A surface that mixes hydrocarbon with charge poses a double problem for a binder, which must cover the greasy side chains without stranding the charged ones away from water. The site studied here was of this kind, with leucine, valine and proline lying among lysine, glutamate and histidine. It belonged to a MoaD/ThiS family protein from an Anaerolineae bacterium, and the binder was a nanobody of 122 residues. All structures and effects on binding were estimated by computation, and only experiment could confirm them.

The target sequence, possibly one domain of the protein, was: MAETDSITIRVRLGAGLVPKAGNPRLTVTLDADATVADLVSYLREQEPTLAHKLTVAIPMVAGQHAALSQLLQSGQEVALLMPVAGG

The starting design was: QVQLAESGGGLVQAGGSLRLSCAASGRTDRLDTMGWFRQAPGKERDFVAGIDLDDDSTYYADSVKGRFTITRDNYKNTLYLQMDSLKPEDTAVYYCKGSWFDSSIADFESVWGQGTLVTVSS

Computed backbone of the complex, before any changes:
């Protein structure tokens, strides 16, 4: 049975999320109607030990802060950046 | 490789306390995070508590917040879970997990301990 199409999102994890890996990238597959919030929820489920940081991370799409309700399109890159702490 | 070994489980009456230990060995310098998970009979493995090994920030499941405390001993590569005010619902096999991002596969990887049984009787 064919269900809803999926989308593929390129995710860049900014400094502070996994400092030892620099700015690592990974690919996430989500439902075609997925939002930025759905992407964040997926990552929190995959890595619960990072959930605190993922909850406060700032999602960026095309160089701009993306709302959690914003729909994603297949092939988009979403950067998750830790808030500026100073220094 | 990283190896994890849990200890400290046992039988305790409700309201009691236990401290679990997780000794990490091998390539422990690669770990980004460590945490505790538990699996009750007939249920899936659930997150309990985690710690980021870079900045020591901690995160707890709502069901244990205020009762459990995760800490670590940097010199012994040992993770602890102090469990206070234990309830029968806390009965489970407790697992230690270590996770890191592996650039060669562009994904997270993890290792698990073999688990330690905690039984809380009423």
């Amino acid at each position: 049975m064919a269900e809803t199409d999926s989308i593929t999102i390129r995710v860049r994890l900014g400094a502070g999320l996994v400092p030892k890996a620099g700015n690592p990238r990974l690919t996430v597959t989500l439902d075609a109607d997925a939002t930025v919030a759905d992407l964040v929820s997926y990552l929190r489920e995959q890595e619960p030990t990072l959930a605190h940081k993922l909850t406060v991370a700032i999602p960026m799409v095309a160089g701009q802060h993306a709302a959690l309700s914003q729909l994603l399109q297949s092939g988009q890159e979403v950067a998750l950046l830790m808030p500026v702490a100073g220094g | 490789q990283v190896q994890l070994a849990e200890s400290g489980g046992g039988l305790v009456q409700a309201g009691g306390s236990l401290r679990l230990s997780c000794a990490a060995s091998g390539r422990t310098d690669r770990l980004d995070t460590m945490g505790w998970f538990r699996q009750a009979p007939g249920k899936e493995r659930d997150f309990v508590a985690g710690i980021d090994l870079d900045d020591d920030s901690t995160y707890y499941a709502d069901s244990v917040k205020g009762r459990f405390t995760i800490t670590r001993d940097n010199y012994k590569n040992t993770l602890y879970l102090q469990m206070d005010s234990l309830k029968p619902e806390d009965t489970a096999v407790y697992y230690c997990k270590g996770s890191w991002f592996d650039s060669s596969i562009a994904d997270f990887e993890s290792v698990w301990g073999q688990g330690t049984l905690v039984t809380v009787s009423s």

Residues were numbered sequentially along each chain, without an antibody numbering scheme. Each mutant was made from the running best, initially the starting design, and compared with it.

The first mutant had serine in place of Leu31, a CDR1 residue that formed a backbone hydrogen bond with the target's Lys20. By the model, it was less likely to bind, and it was set aside. Ser31 made no lasting contact, while the binder's Phe37 and Arg45 met the target's Glu45, and the binder's Asp46 paired with the target's Arg44. These new framework contacts suggested a shifted pose, as though leucine had helped hold the loop against Lys20.

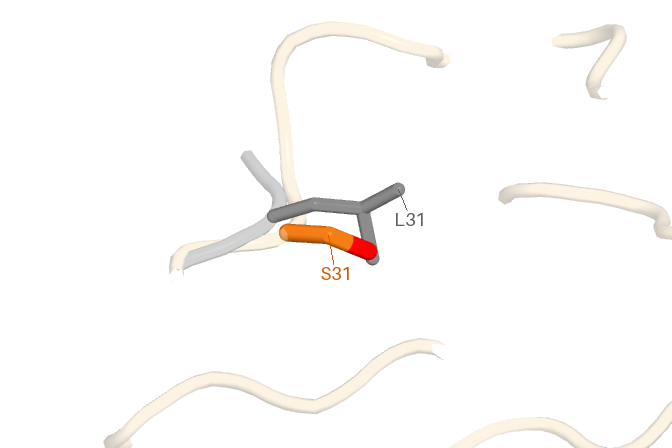
Serine in place of Leu31, with the old binder laid onto the new pose and no target residue near enough to draw; close-ups show the old side chain in gray, the new in orange and target residues in blue. Here and below, any dashes link polar atoms that lie close in one sampled model; the text follows the consensus of the predictions, so the two can differ.

Glutamate in place of Leu31 put an acid at the same backbone link to the target's Lys20. The model judged this mutant far less likely to bind and could not place it reliably. A nearby lysine was evidently not enough to accommodate the charge. As with serine, the loss of a hydrophobic side chain may have unsettled the loop.

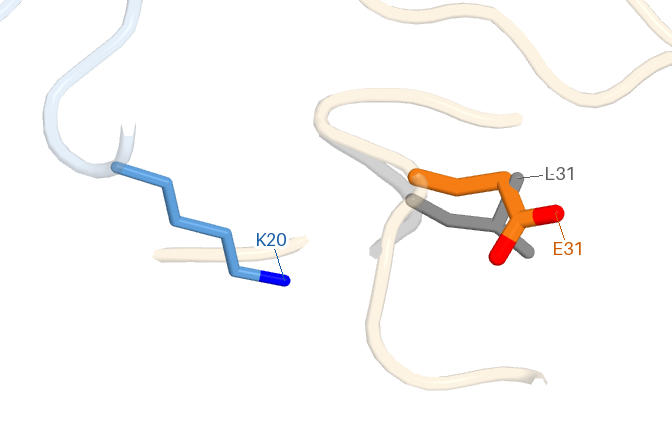
Glutamate in place of Leu31, laid onto the earlier design's pose, beside the target's Lys20.

In CDR2, tryptophan was tried in place of Asp54, which rested against the target's Pro19. Binding became much less likely in the model, and no dependable complex emerged. Aromatic rings often stack well on proline, but this position may have needed a smaller or an acidic side chain.

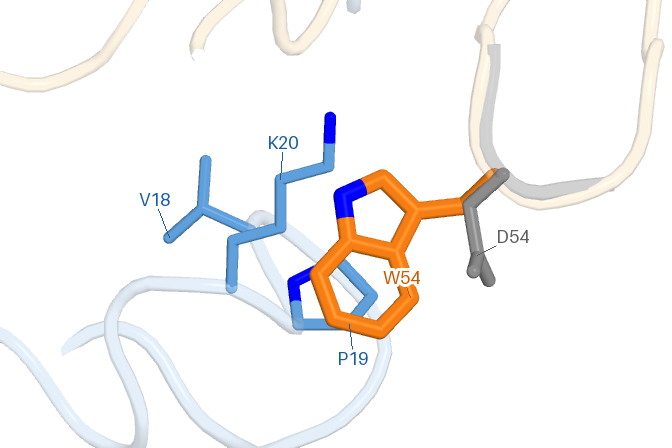
Tryptophan in place of Asp54, laid onto the earlier design's pose, with the target's Val18, Pro19 and Lys20.

Isoleucine in place of Thr33 altered a CDR1 residue that hydrogen-bonded to the target's Thr49 and lay against both Thr49 and Leu50. This mutant was far less likely to bind, by the model, and its pose was uncertain. Isoleucine retained the branched shape but exchanged the hydroxyl for a larger, apolar group, which probably fitted the space poorly.

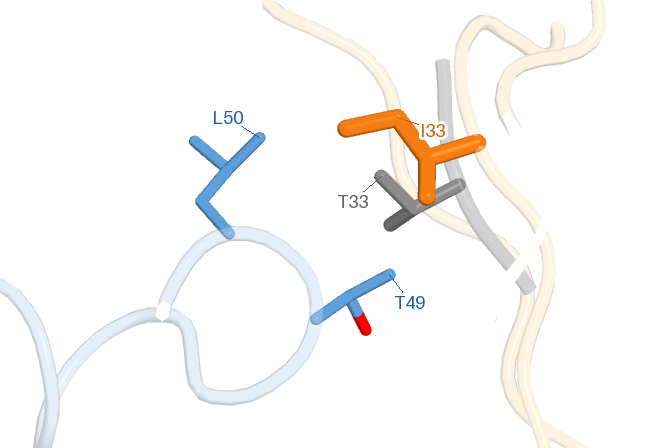
Isoleucine in place of Thr33, with the target's Thr49 and Leu50.

The next mutant carried asparagine in place of the binder's Gly50, a CDR2 residue with no persistent target contact. The modelled likelihood of binding fell sharply, leaving no trustworthy pose to inspect. A glycine that touches nothing can still matter, and this one may have left room for the target to approach.

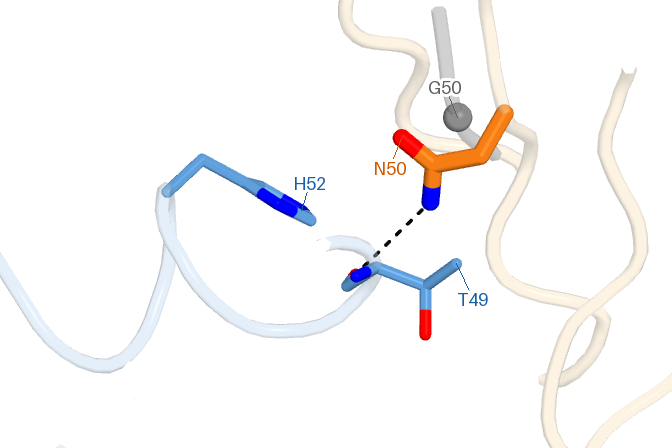
Asparagine in place of the binder's Gly50, with the target's Thr49 and His52.

Leucine in place of Ala106 enlarged a CDR3 residue that only grazed the target's Arg25 and Leu26. The model found the result much less likely to bind and settled on no convincing arrangement. A bulky, greasy side chain may have been ill suited to the space beside the arginine.

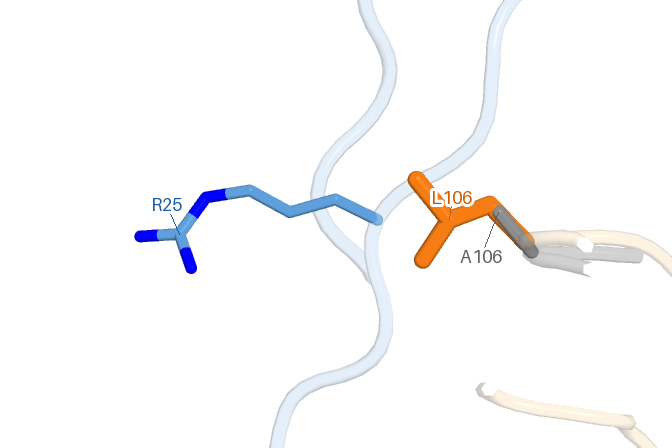
Leucine in place of Ala106, with the target's Arg25.

Leucine was then put in place of Tyr59, whose ring in CDR2 lay against the target's His52. By the model, this mutant was more likely to bind, and it became the running best. Leu59 lightly touched the target's Pro48, Thr49, Ala51 and His52, and the binder's Asp32 came to rest on the target's Val18. The smaller aliphatic side chain perhaps let this stretch of the target settle more comfortably, although such light contacts did not fully explain the gain.

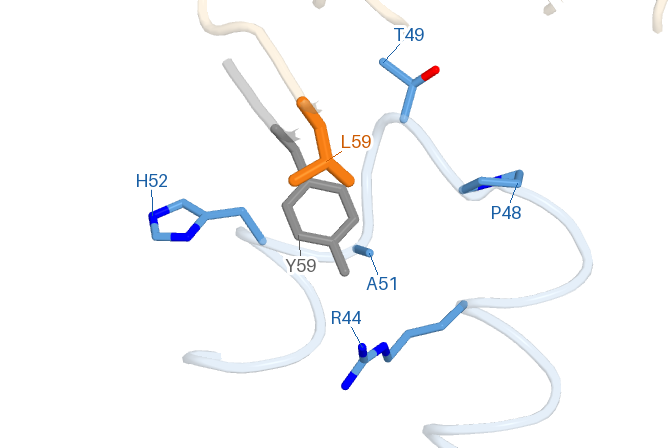
Leucine in place of Tyr59, with the target's Arg44, Pro48, Thr49, Ala51 and His52.

With Leu59 carried forward, arginine was introduced in place of Phe108, a CDR3 residue nestled among the target's Leu13, Val18, Leu26, Glu47 and Leu50. The mutant came out far less likely to bind in the model. Arg108 touched only Glu47, to which the binder's Thr33 now hydrogen-bonded. The binder also lost the links from Leu31 to Lys20, Phe47 to Thr49 and Phe101 to Ala21. The phenyl ring had probably anchored the interface in a hydrophobic patch, a role that a charged side chain could not fill even with a glutamate at hand.

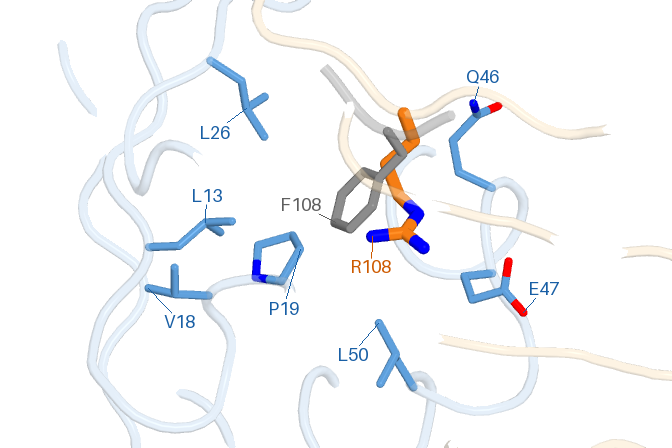
Arginine in place of Phe108, with target residues including Leu13, Val18, Leu26, Glu47 and Leu50.

Asparagine in place of Ile51 changed a CDR2 residue that only brushed the target's Thr49. The model rated this mutant more likely to bind, so it took over as the running best. Asn51 touched Thr49 just as faintly, but its neighbours rearranged. The binder's Asp52 now lay against the target's His52 and hydrogen-bonded to it, and Asp54 replaced Asp55 in a salt bridge with the target's Lys53. Contacts from the binder's Asp32 to Val18 and Phe47 to Thr49 lapsed. The benefit was presumably indirect, arising from a loop that presented its acids better.

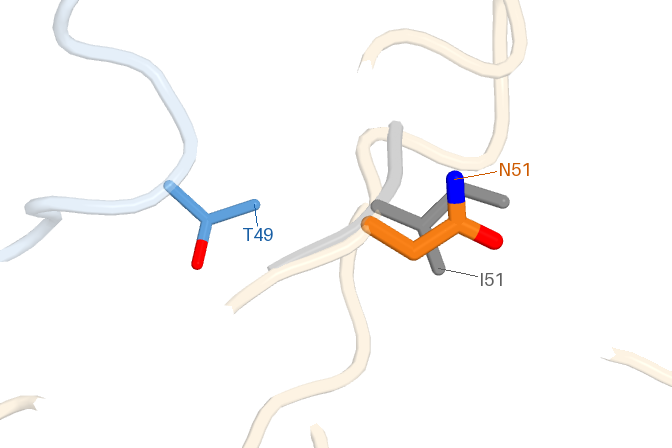
Asparagine in place of Ile51, with the target's Thr49.

On this background of Asn51 and Leu59, asparagine was again tested in place of the binder's Gly50, which now skimmed the target's Thr49. Once more the mutant was far less likely to bind, by the model, and had no reliable pose. The rearranged loop had apparently made no extra room.

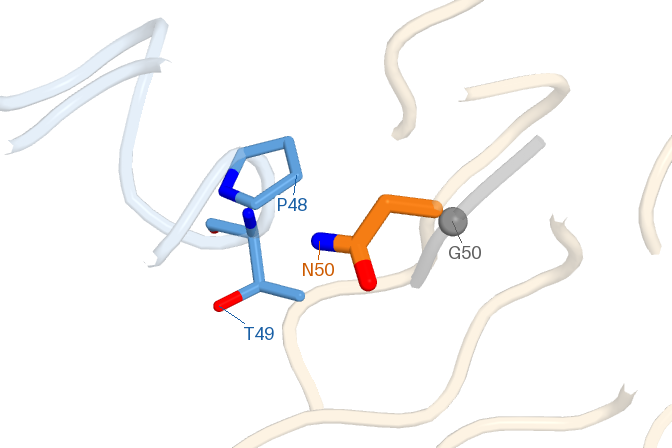
Asparagine in place of Gly50 in the binder carrying Asn51 and Leu59, with the target's Pro48 and Thr49.

Leucine in place of the binder's Gly50 offered an apolar side chain at that same faint contact with the target's Thr49. The model made binding much less likely here too and could not position the binder with confidence. Since amide and hydrocarbon fared alike, polarity seemed not to be the obstacle.

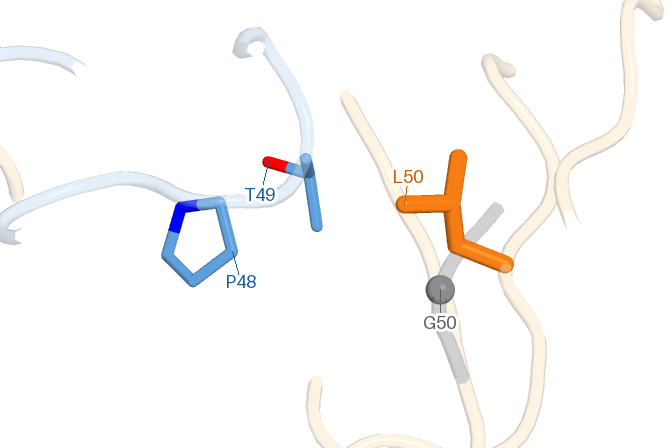
Leucine in place of the binder's Gly50, with the target's Pro48 and Thr49.

Serine in place of the binder's Gly50 was a smaller addition beside the target's Thr49. It too left the binder far less likely to bind in the model, without a credible pose. The three substitutions together suggested that the position had almost no space for a side chain, or needed a backbone shape that glycine adopts most easily.

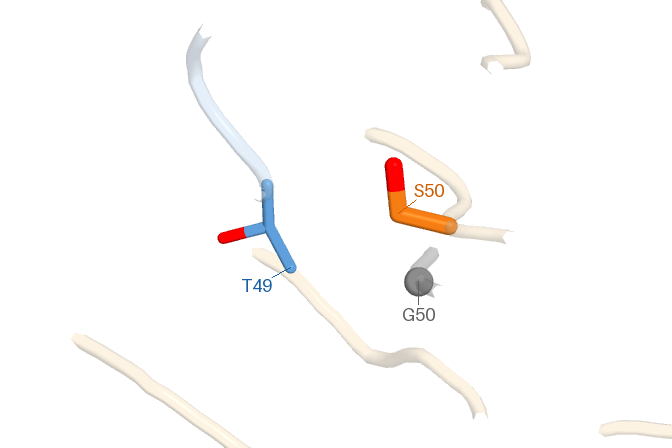
Serine in place of the binder's Gly50, with the target's Thr49.

Glutamate in place of Asp55 lengthened a CDR2 acid that, in the running best, hydrogen-bonded to the target's His52. According to the model, the mutant was much less likely to bind. Glu55 reached instead to the target's Lys53 and formed a salt bridge, while the binder's Asp52 lost His52 and Asp54 lost Lys53. The binder's Asp32 and Phe47 regained their contacts with Val18 and Thr49. An extra methylene thus appeared to undo the arrangement that had come with Asn51.

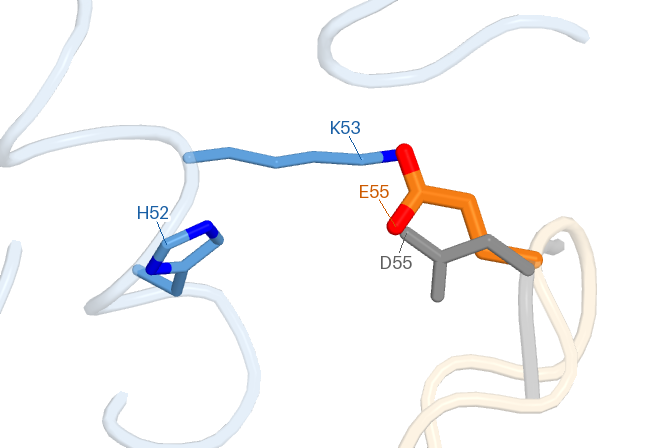
Glutamate in place of Asp55, with the target's His52 and Lys53.

Aspartate was next put in place of Ala106, then in slight contact with the target's Arg25, Leu26 and Thr27. By the model, the mutant was about as likely to bind as the running best, which was retained. Asp106 grazed the same residues and formed no salt bridge with Arg25. This edge of the site seemed to tolerate a short polar group better than leucine, though the two were tested on different backgrounds.

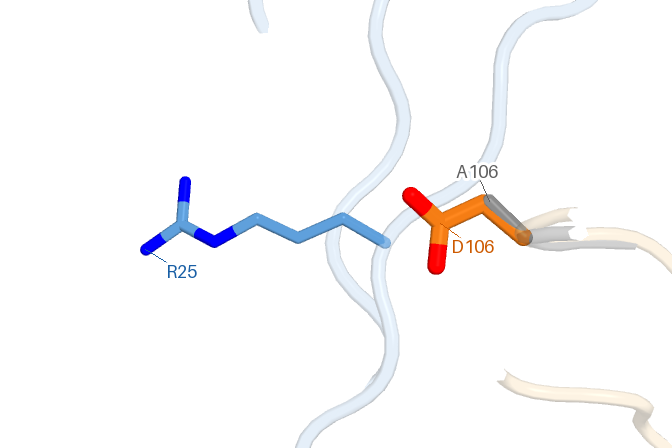
Aspartate in place of Ala106, with the target's Arg25.

Methionine in place of Asp54 removed an acid that now both touched the target's Pro19 and paired with its Lys53. The model's likelihood of binding dropped steeply. Met54 still lay on Pro19, the binder's Asp55 took over Lys53, and its Phe47 returned to Thr49, but Asp52 and Asp55 both let go of the target's His52. Contact with the proline was apparently insufficient without a short acid to organise the loop.

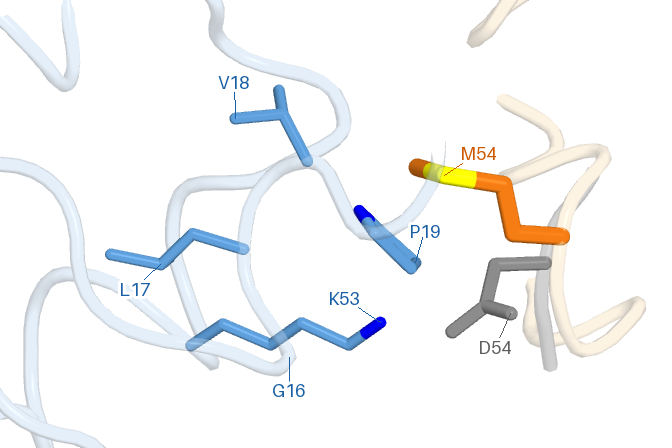
Methionine in place of Asp54, with target residues including Val18, Pro19 and Lys53.

Another mutant had methionine in place of Thr33, which lay against the target's Thr49 and Leu50, by now without its hydrogen bond. It was less likely to bind, by the model. Met33 kept those contacts and reached the target's Glu47, which also gained a salt bridge from the binder's Lys97, while Asp32 met Val18. However, the binder's Leu59 left Thr49 and Ala51, and its Asp52 lost the hydrogen bond to His52. Added bulk probably displaced these neighbours, with flexible methionine perhaps accommodated more easily than isoleucine had been.

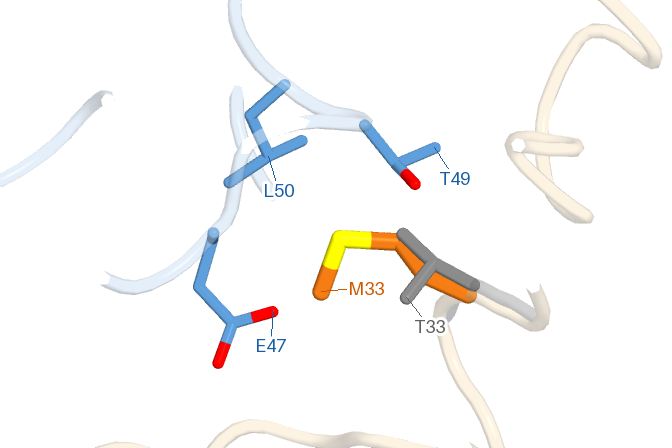
Methionine in place of Thr33, with the target's Glu47, Thr49 and Leu50.

Glutamate in place of Asp52 extended the CDR2 acid that lay against the target's His52, hydrogen-bonded to it and formed a salt bridge with Lys53. The model regarded this mutant as far less likely to bind. Glu52 preserved both polar bonds and packed against the target's Leu50 and Lys53, and the binder's Asp32 and Phe47 recovered Val18 and Thr49. Yet Asp54 lost Lys53 and Asp55 lost His52, so the longer acid seemed to satisfy itself at its neighbours' expense.

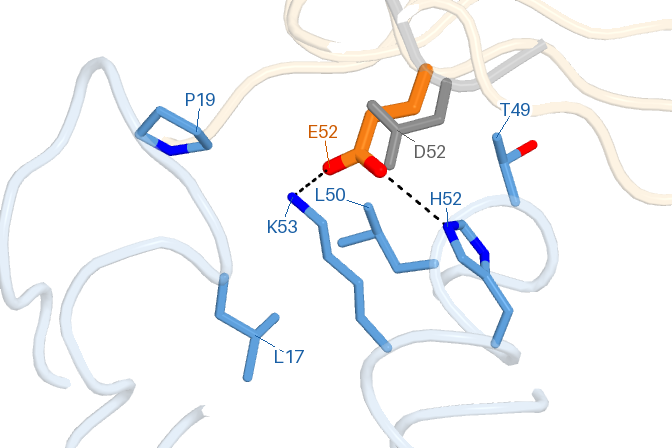
Glutamate in place of Asp52, with target residues including Leu50, His52 and Lys53.

Lysine in place of Asp54 reversed the charge of the residue that touched the target's Pro19 and paired with Lys53. Binding was much less likely for this mutant, by the model. Lys54 stayed on Pro19, and the binder formed salt bridges from Asp55 to Lys53 and from Asp32 to Lys20, with Phe47 again on Thr49. It lost the backbone hydrogen bonds from Asp29 and Leu31 to Lys20, and the bond from Asp52 to His52. Repulsion from Lys53 may have contributed, but the feature shared with tryptophan and methionine was a larger side chain lacking the carboxylate.

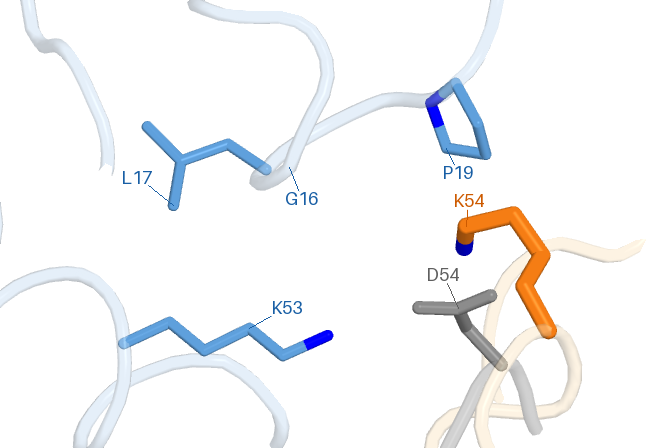
Lysine in place of Asp54, with the target's Gly16, Leu17, Pro19 and Lys53.

The best design overall carried leucine in place of Tyr59 and asparagine in place of Ile51. By the model, it was far more likely to bind than the starting design, and its interface was predicted with confidence.

Its sequence was: QVQLAESGGGLVQAGGSLRLSCAASGRTDRLDTMGWFRQAPGKERDFVAGNDLDDDSTLYADSVKGRFTITRDNYKNTLYLQMDSLKPEDTAVYYCKGSWFDSSIADFESVWGQGTLVTVSS

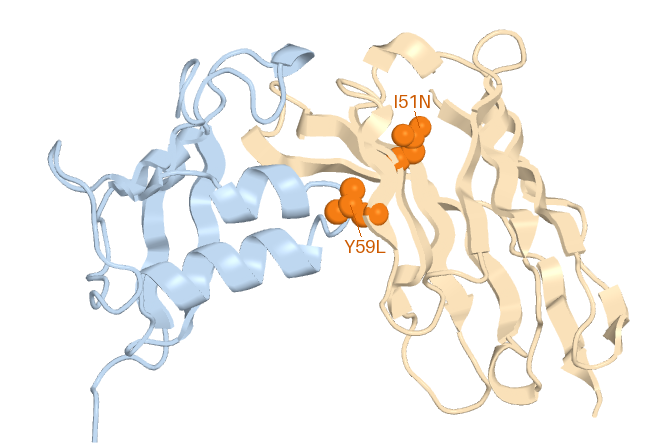
The whole final complex, with the target in pale blue, the binder in pale orange and the side chains that differ from the start as orange spheres.

Taken together, the predictions favoured a hydrophobic anchor flanked by closely fitted polar contacts. The binder's Phe108 covered the target's Leu13, Val18, Leu26, Glu47 and Leu50, where arginine served poorly. Contacts not tested by edits supported it, with the binder's Phe101 on Ala21, Pro24 and Leu26, its Phe37 and Phe47 on Pro48, and its Lys97 and Ser99 hydrogen-bonded to the Gln46 backbone and Glu47, respectively. Opposite the target's His52 and Lys53, the model preferred aspartates at binder positions 52, 54 and 55, with asparagine at 51 and leucine at 59. It also favoured leucine at 31, whose backbone joined that of Asp29 in holding the target's Lys20, and a compact threonine at 33 and glycine at 50 near the target's Thr49. The changes it disfavoured were polar side chains at binder position 31, added bulk at 33 or 50, longer acids at 52 or 55, larger non-acidic residues at 54, leucine at 106 and a positive charge in the hydrophobic anchor.